Substitutions in a minibinder against a Brucella transcriptional regulator

The target was a winged helix-turn-helix transcriptional regulator from Brucella, or possibly one domain of it. The site was a mostly helical surface with both nonpolar and basic side chains.

Target sequence: MTIHHNYSELNENALSTARFLVGFANPTRLRILSRLLDGECSVGDMAEWLNISQSALSQHLAKLRELQLVATRRHRQTIFYSAASPHIELLLSTLNGLRLPKADIQDINIGAYPRHA

Starting minibinder, 93 residues: SNGVVVVIAQLILKAIGLPPSAERVVREFFRLVDASDDDDENPLLDAFYNAADRVIDAALDALAAGESTSELLRDFEEELEELLRRLEERERQ

This is the structural model for those sequences.
């Protein structure tokens, strides 16, 4: 038996991988995640930034919470959202790179070099 | 830009079994969206992504339970055809 343990694990993970990618399969959710990489943001400010109702934004944020891509912090009566997974920056940079030559993507330390200074 | 998002959604839809007839409807829908050169909100595009969120979640649950996705995907194809029809009407107005 010289085959297929890797395929068995991929099959077992295929549905969870598809569920995770749902978080990135909507333009509004990509904009939310990209903004949160720059710092936390309140629901009111995000809704204004995106030019959508807070009800519509709340539905997107609920899905991102289910996927553990965002976290919340409460200060007084305001809820702030923040990016909560290193997978966000990795995936967004990879998706952005799909429009660039492979040489730009081949920098092997992109995600492992956060402080660059 | 927006092209990457639709590719991800189409790949997921294909992975859950979206038939080629429905894939063609999705391609035509986005061809018309792109041709409209519309910077404003497009409620039909919002409706597409909301419907895609629903069918993908339901189909993944069904696949995890070993159940058929055929009815879910047939219903989704009908919804896509309605969205395309409404987009075609909007373009004529």

All structures and outcomes described here were computed predictions, and none was verified by measurement.

At the start, the binder's first helix met the target through Val4, Val5, Ile8 and Ile12, and its third helix through Tyr49, Asp53, Asp57, Leu60, Asp61 and Leu63. Each mutant was made from and compared with the best binder so far, called the template.

1. For tyrosine in place of Val5 and serine in place of Asp61, predicted binding deteriorated relative to the template. Val5 had rested against target Ala25, Asn26, Pro27 and Leu30, and Asp61 had formed a salt bridge with target Arg19. The mutant could not be placed reliably, so crowding by the ring and loss of the charge pair were only possible explanations. The template was kept.

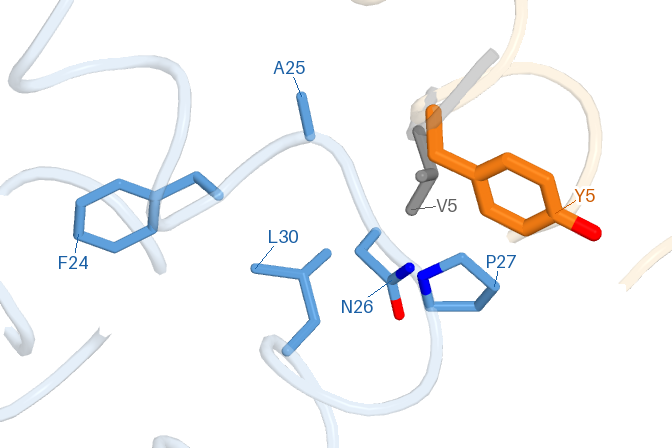
Tyrosine (orange) in place of Val5 (gray), overlaid on the template's pose, with target Ala25, Asn26, Pro27 and Leu30 (blue). In every panel, a dashed line is a polar contact in that particular model; the text follows the consensus of the predictions, so the two can differ.

2. With leucine in place of Val5, arginine in place of Glu41 and serine in place of Leu63, recognition of the target was predicted to deteriorate. No dependable pose emerged, and the mutant was dropped. Glu41 had only grazed target Asn51, so likelier causes were extra bulk at position 5 or loss of the nonpolar contact between Leu63 and target Leu15.

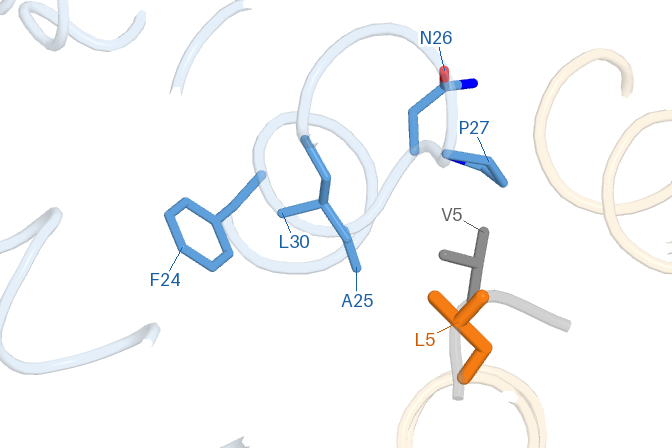
Leucine in place of Val5, with target Phe24, Ala25, Asn26, Pro27 and Leu30.

3. The mutant with leucine in place of Gln10 and valine in place of Ile12 was predicted to bind more tightly. In the first helix, Ile12 had touched target Leu21 and Val22, whereas the shorter valine reached only Leu21. The binder shifted, bringing Ile8 against target Leu21, while Asp53 and Leu60 lost their packing against target Lys63 and Ala18, respectively. Position 10 made no lasting contact either way, though leucine may have favored the helix. Both substitutions entered the template.

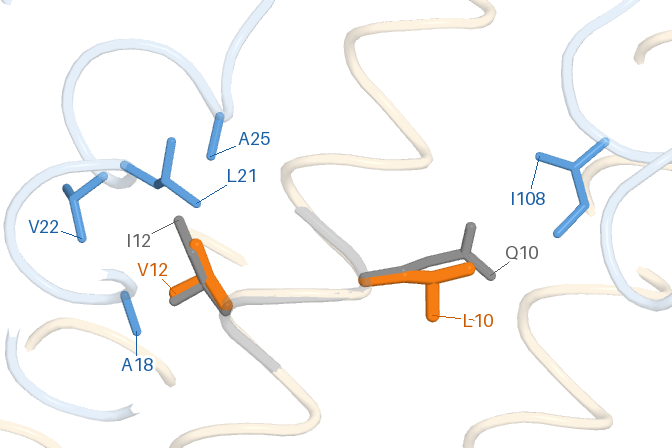
Valine in place of Ile12 and leucine in place of Gln10, with the earlier binder overlaid on the mutant's pose, beside target Leu21 and Val22.

4. The computed verdict on valine in place of Arg27 and serine in place of Asp38 was essentially unchanged binding. The pose moved, but neither position, one in the second helix and one in a loop, engaged the target steadily before or after. The template stood.

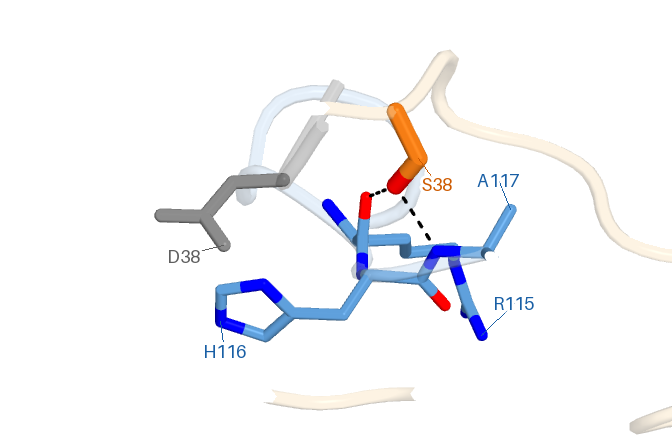
Serine in place of Asp38, with the earlier binder overlaid on the mutant's pose, and target Arg115, His116 and Ala117.

5. For alanine in place of Gly3 and phenylalanine in place of Tyr49, predicted binding stayed about level. Ala3 reached target Leu100 and Ile105. Phe49 lay against target Asn26 and Pro27, where the template's tyrosine had met only Pro27. The hydroxyl appeared dispensable, but the added contacts brought no clear gain, and neither substitution was retained.

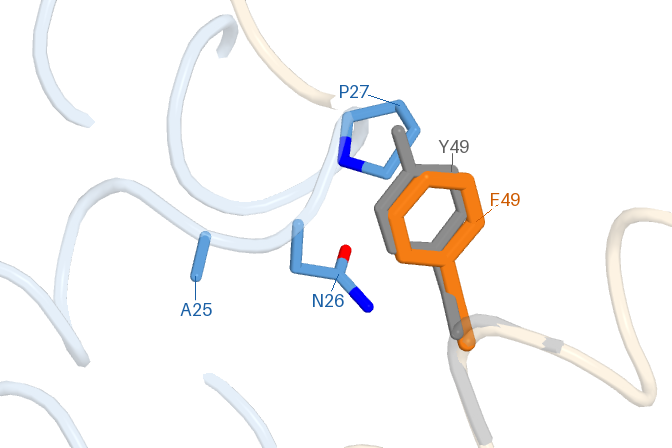
Phenylalanine in place of Tyr49, with target Ala25, Asn26 and Pro27.

6. With alanine in place of both Gly3 and Val5, and leucine in place of Glu41, recognition was predicted to improve. Ala5 kept target Asn26 and Pro27 but gave up Ala25 and Leu30, and binder Val4 now met target Leu30. The smaller side chain may have let the first helix settle more comfortably, although its effect was not isolated. Ala3 only brushed target Leu100, and Leu41 had no regular partner. All three were carried forward.

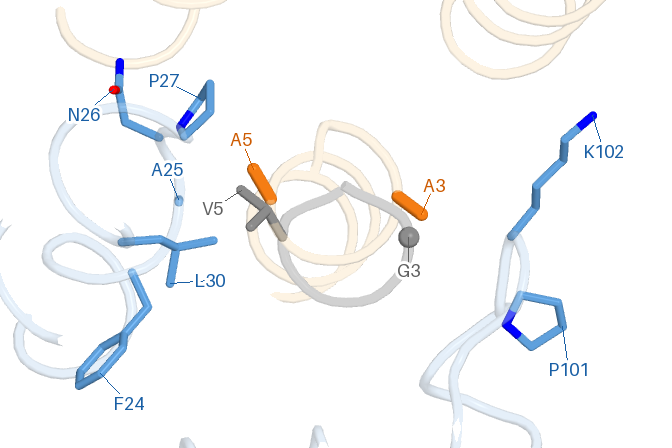
Alanine in place of Val5 and of Gly3, with target Asn26, Pro27, Leu30, Pro101 and Lys102.

7. The mutant with isoleucine in place of Val7, glycine in place of Val12 and asparagine in place of Asp34 was predicted to bind far more loosely. Glycine removed the contact with target Leu21 and may also have destabilized the first helix. Ile7 grazed target Leu100 and Ile56 gained packing against target Val22, evidently without compensating. Position 34 stayed out of steady contact. The mutant was discarded.

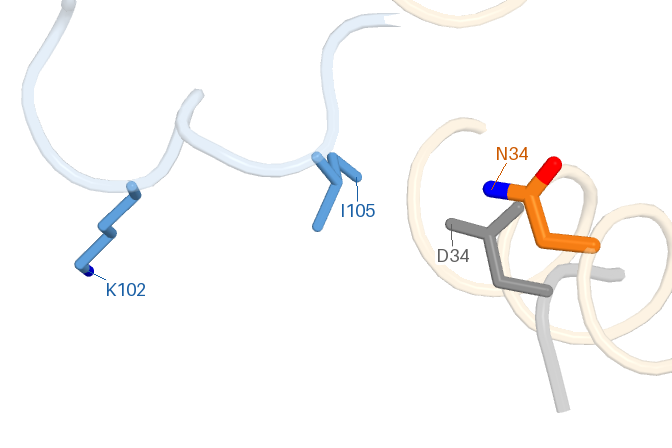
Asparagine in place of Asp34, with target Lys102 and Ile105.

8. The computed verdict on glutamate in place of Asp34, methionine in place of Leu60 and glutamine in place of Asp61 was little change in binding. Target Arg19 lost its salt bridge to Asp61 and its backbone hydrogen bond with position 60. Met60 still lay against that arginine, and both Met60 and Val12 gained target Ala18, so nonpolar packing may have offset the polar losses. Glu34 found no lasting partner. The template was kept.

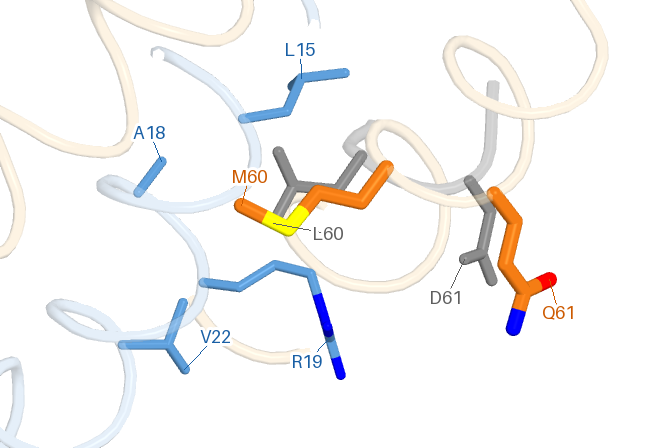
Methionine in place of Leu60 and glutamine in place of Asp61, with target Leu15, Ala18, Arg19 and Val22.

9. For aspartate in place of Ala3 and lysine in place of both Ile8 and Arg27, predicted binding deteriorated sharply. The mutant had no trustworthy pose and was dropped. Ile8 had sat among target Leu21, Phe24 and Ala25, a nonpolar patch where burying a charge would probably be costly. Ala3 had been marginal and Arg27 outside the interface, although their replacements could have contributed.

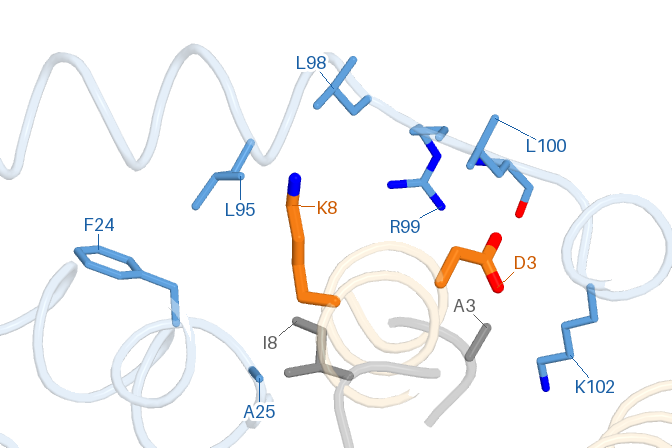
Lysine in place of Ile8 and aspartate in place of Ala3, with target Phe24, Ala25, Leu95 and Leu100.

10. With glutamate in place of Asp34, alanine in place of Asp53 and asparagine in place of Asp57, recognition was predicted to deteriorate greatly. In the template's third helix, Asp53 had formed a salt bridge with target Arg29, and Asp57 another with target Lys63. No reliable pose was found, but losing both charges seemed the likeliest cause, since mutant 8 had tolerated Glu34. Nothing was carried forward.

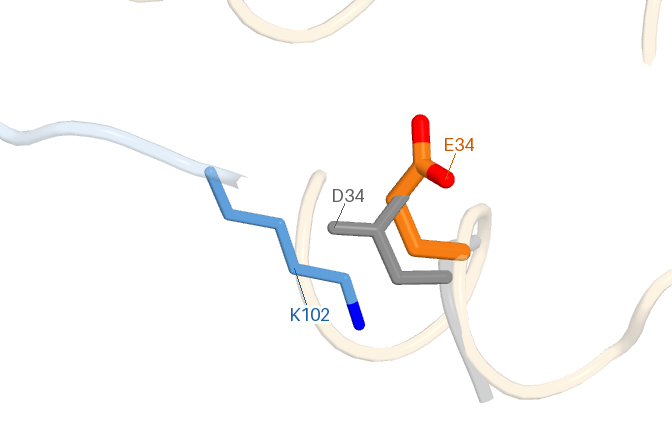
Glutamate in place of Asp34, overlaid on the template's pose, with target Lys102.

11. The mutant with aspartate in place of Arg27, threonine in place of Asp53 and phenylalanine in place of Ile56 was predicted to bind much more loosely. It could not be positioned with confidence and was set aside. Threonine lacked the charge that had paired with target Arg29, and a bulky ring may have fitted poorly where Ile56 had just reached target Val22. Arg27 had had no steady contact to lose.

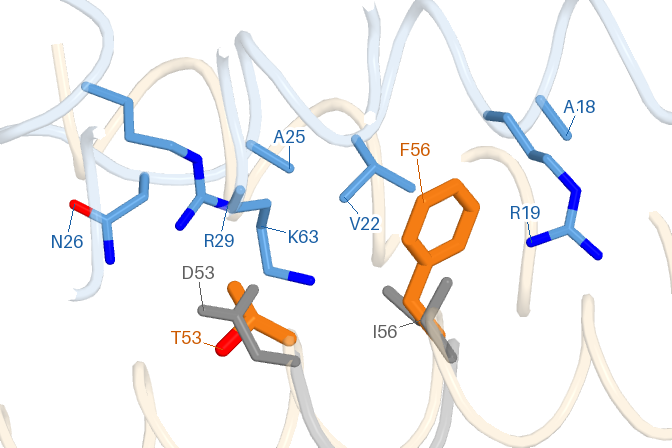
Threonine in place of Asp53 and phenylalanine in place of Ile56, overlaid on the template's pose, with target Val22, Arg29 and Lys63.

12. The computed verdict on tyrosine in place of Ala3 and glutamate in place of Tyr49 was greatly reduced binding. Tyr49 had covered target Asn26 and Pro27, while glutamate kept only Pro27. Aromatic rings stack well on proline, so losing the ring may have mattered. New packing of Tyr3, Asn2 and Ile8 against target Leu100, Pro27 and Leu95, respectively, did not rescue the mutant, and the template stood.

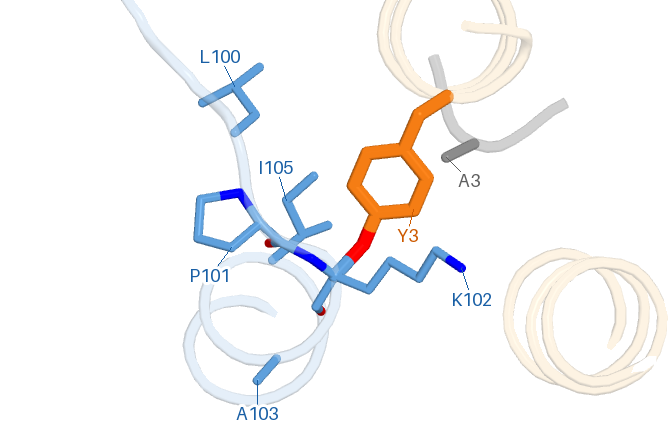
Tyrosine in place of Ala3, with target Leu100, Pro101, Lys102 and Ile105.

13. For leucine in place of Val7 and isoleucine in place of Arg27, predicted binding persisted roughly unchanged. Neither original residue had held the target steadily, and of the replacements only Leu7 reached it, skimming target Leu100. Both positions appeared peripheral, and the mutant was not adopted.

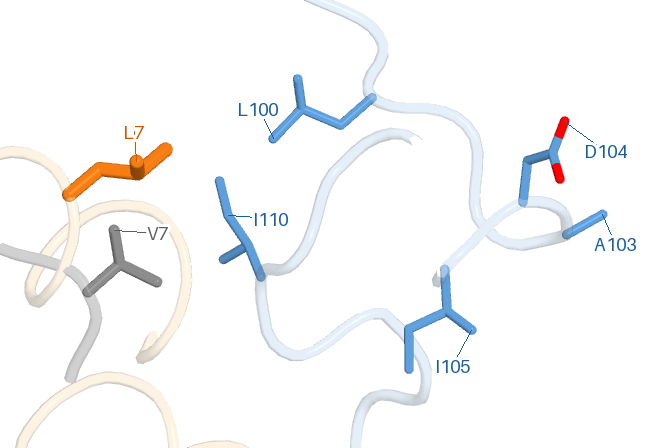
Leucine in place of Val7, with target Leu100, Ala103, Ile105 and Ile110.

14. With leucine in place of Ala3 and glutamate in place of Asp34, recognition was predicted to continue much as before. Position 3 exchanged a faint contact with target Leu100 for faint ones with target Pro101, Ile105 and Ile108, while Glu34 brushed target Asp104. Such glancing contacts near the end of the target chain apparently added little. The template was kept.

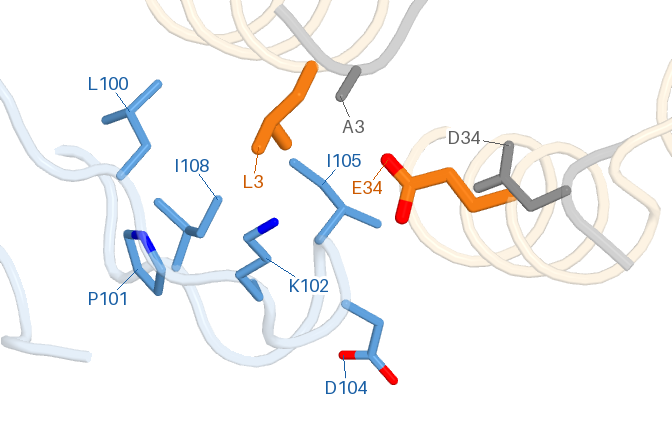
Leucine in place of Ala3 and glutamate in place of Asp34, with target Pro101, Asp104, Ile105 and Ile108.

15. The mutant with glycine in place of Ala3 and isoleucine in place of Ala5 was predicted to bind far more loosely. Ile5 added target Ala25 and Leu30, and Ile8 gained target Leu95, but Val4 lost target Leu30 and the bridge from Asp61 to target Arg19 broke. The larger side chain may have levered the binder out of position. Gly3 still grazed target Leu100 but could have loosened the helix. Neither was retained.

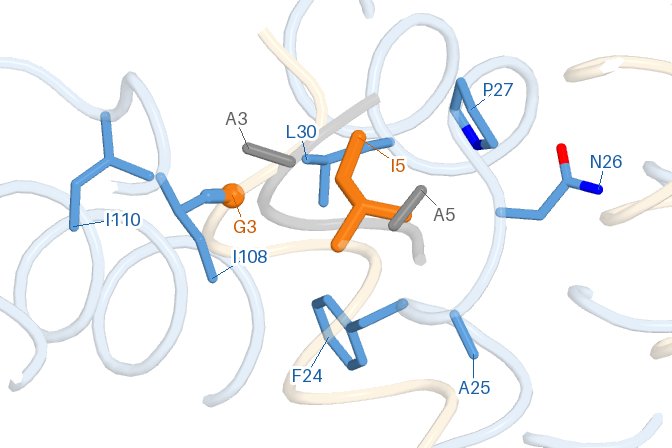
Isoleucine in place of Ala5 and glycine in place of Ala3, with target Ala25, Asn26, Pro27 and Leu30.

16. The computed verdict on valine in place of Ala5 and tryptophan in place of Asp61 was reduced binding. Position 5 again took over the contact with target Leu30 from Val4, and Trp61 offered no steady replacement for the bridge to target Arg19. Mutant 8 had tolerated losing that bridge, which pointed tentatively to bulk at position 5. The template stood.

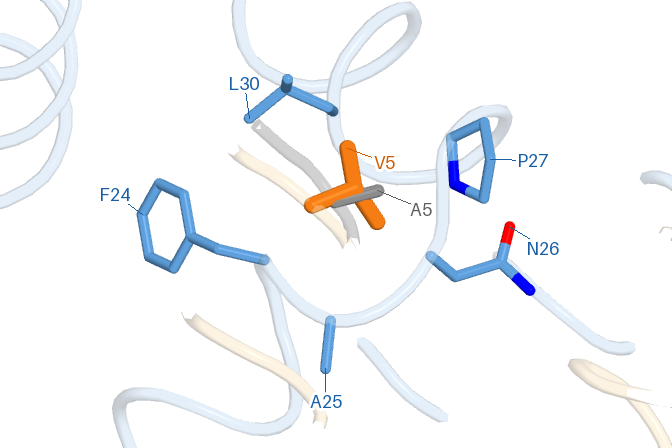
Valine in place of Ala5, with target Ala25, Asn26, Pro27 and Leu30.

17. For leucine in place of both Val7 and Ala15, and glutamate in place of Ala64, predicted binding improved. Binder Leu15 reached target Ala18, extending the first helix's nonpolar face where alanine had made no lasting contact. Ala64 had only skimmed target Leu15 and Arg19, whereas the longer, acidic Glu64 formed a salt bridge with that arginine. Either gain could have been responsible, while Leu7 had no consistent contact. All three entered the template.

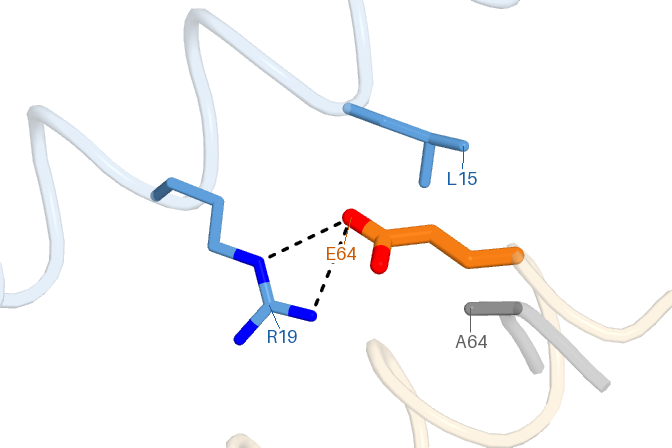
Glutamate in place of Ala64, with target Leu15 and Arg19.

Mutant 17 was the best design overall, combining the substitutions of mutants 3, 6 and 17. Its interface was modelled with confidence, and its predicted binding was far better than that of the starting binder.

Final sequence: SNAVAVLIALLVLKLIGLPPSAERVVREFFRLVDASDDDDLNPLLDAFYNAADRVIDAALDALEAGESTSELLRDFEEELEELLRRLEERERQ

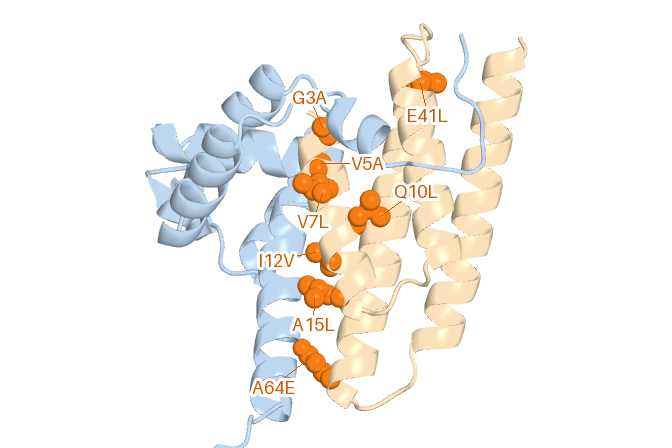
The whole final complex, with the target in pale blue, the binder in pale orange and the side chains that differ from the start as orange spheres.

Because substitutions always came in groups, the preferences at single positions remained inferences. On the binder's first helix, the predictions favored a nonpolar face: Val4 against target Leu30, Ile8 against target Leu21, Phe24 and Ala25, Leu11 and Val12 against target Leu21, and Leu15 against target Ala18. They favored a small residue, alanine, at position 5 beside target Asn26 and Pro27.

On the third helix, they favored an aromatic ring at position 49 over target Pro27, and nonpolar side chains at 60 and 63 against target Arg19 and Leu15. Acidic residues matched the target's basic ones: Asp53 for target Arg29, Asp57 for target Lys63, and Glu64 with the more replaceable Asp61 for target Arg19. The changes to avoid, as modelled, were bulk at position 5, a charge at 8 or 49, glycine at 12, and removal of the acids at 53 and 57.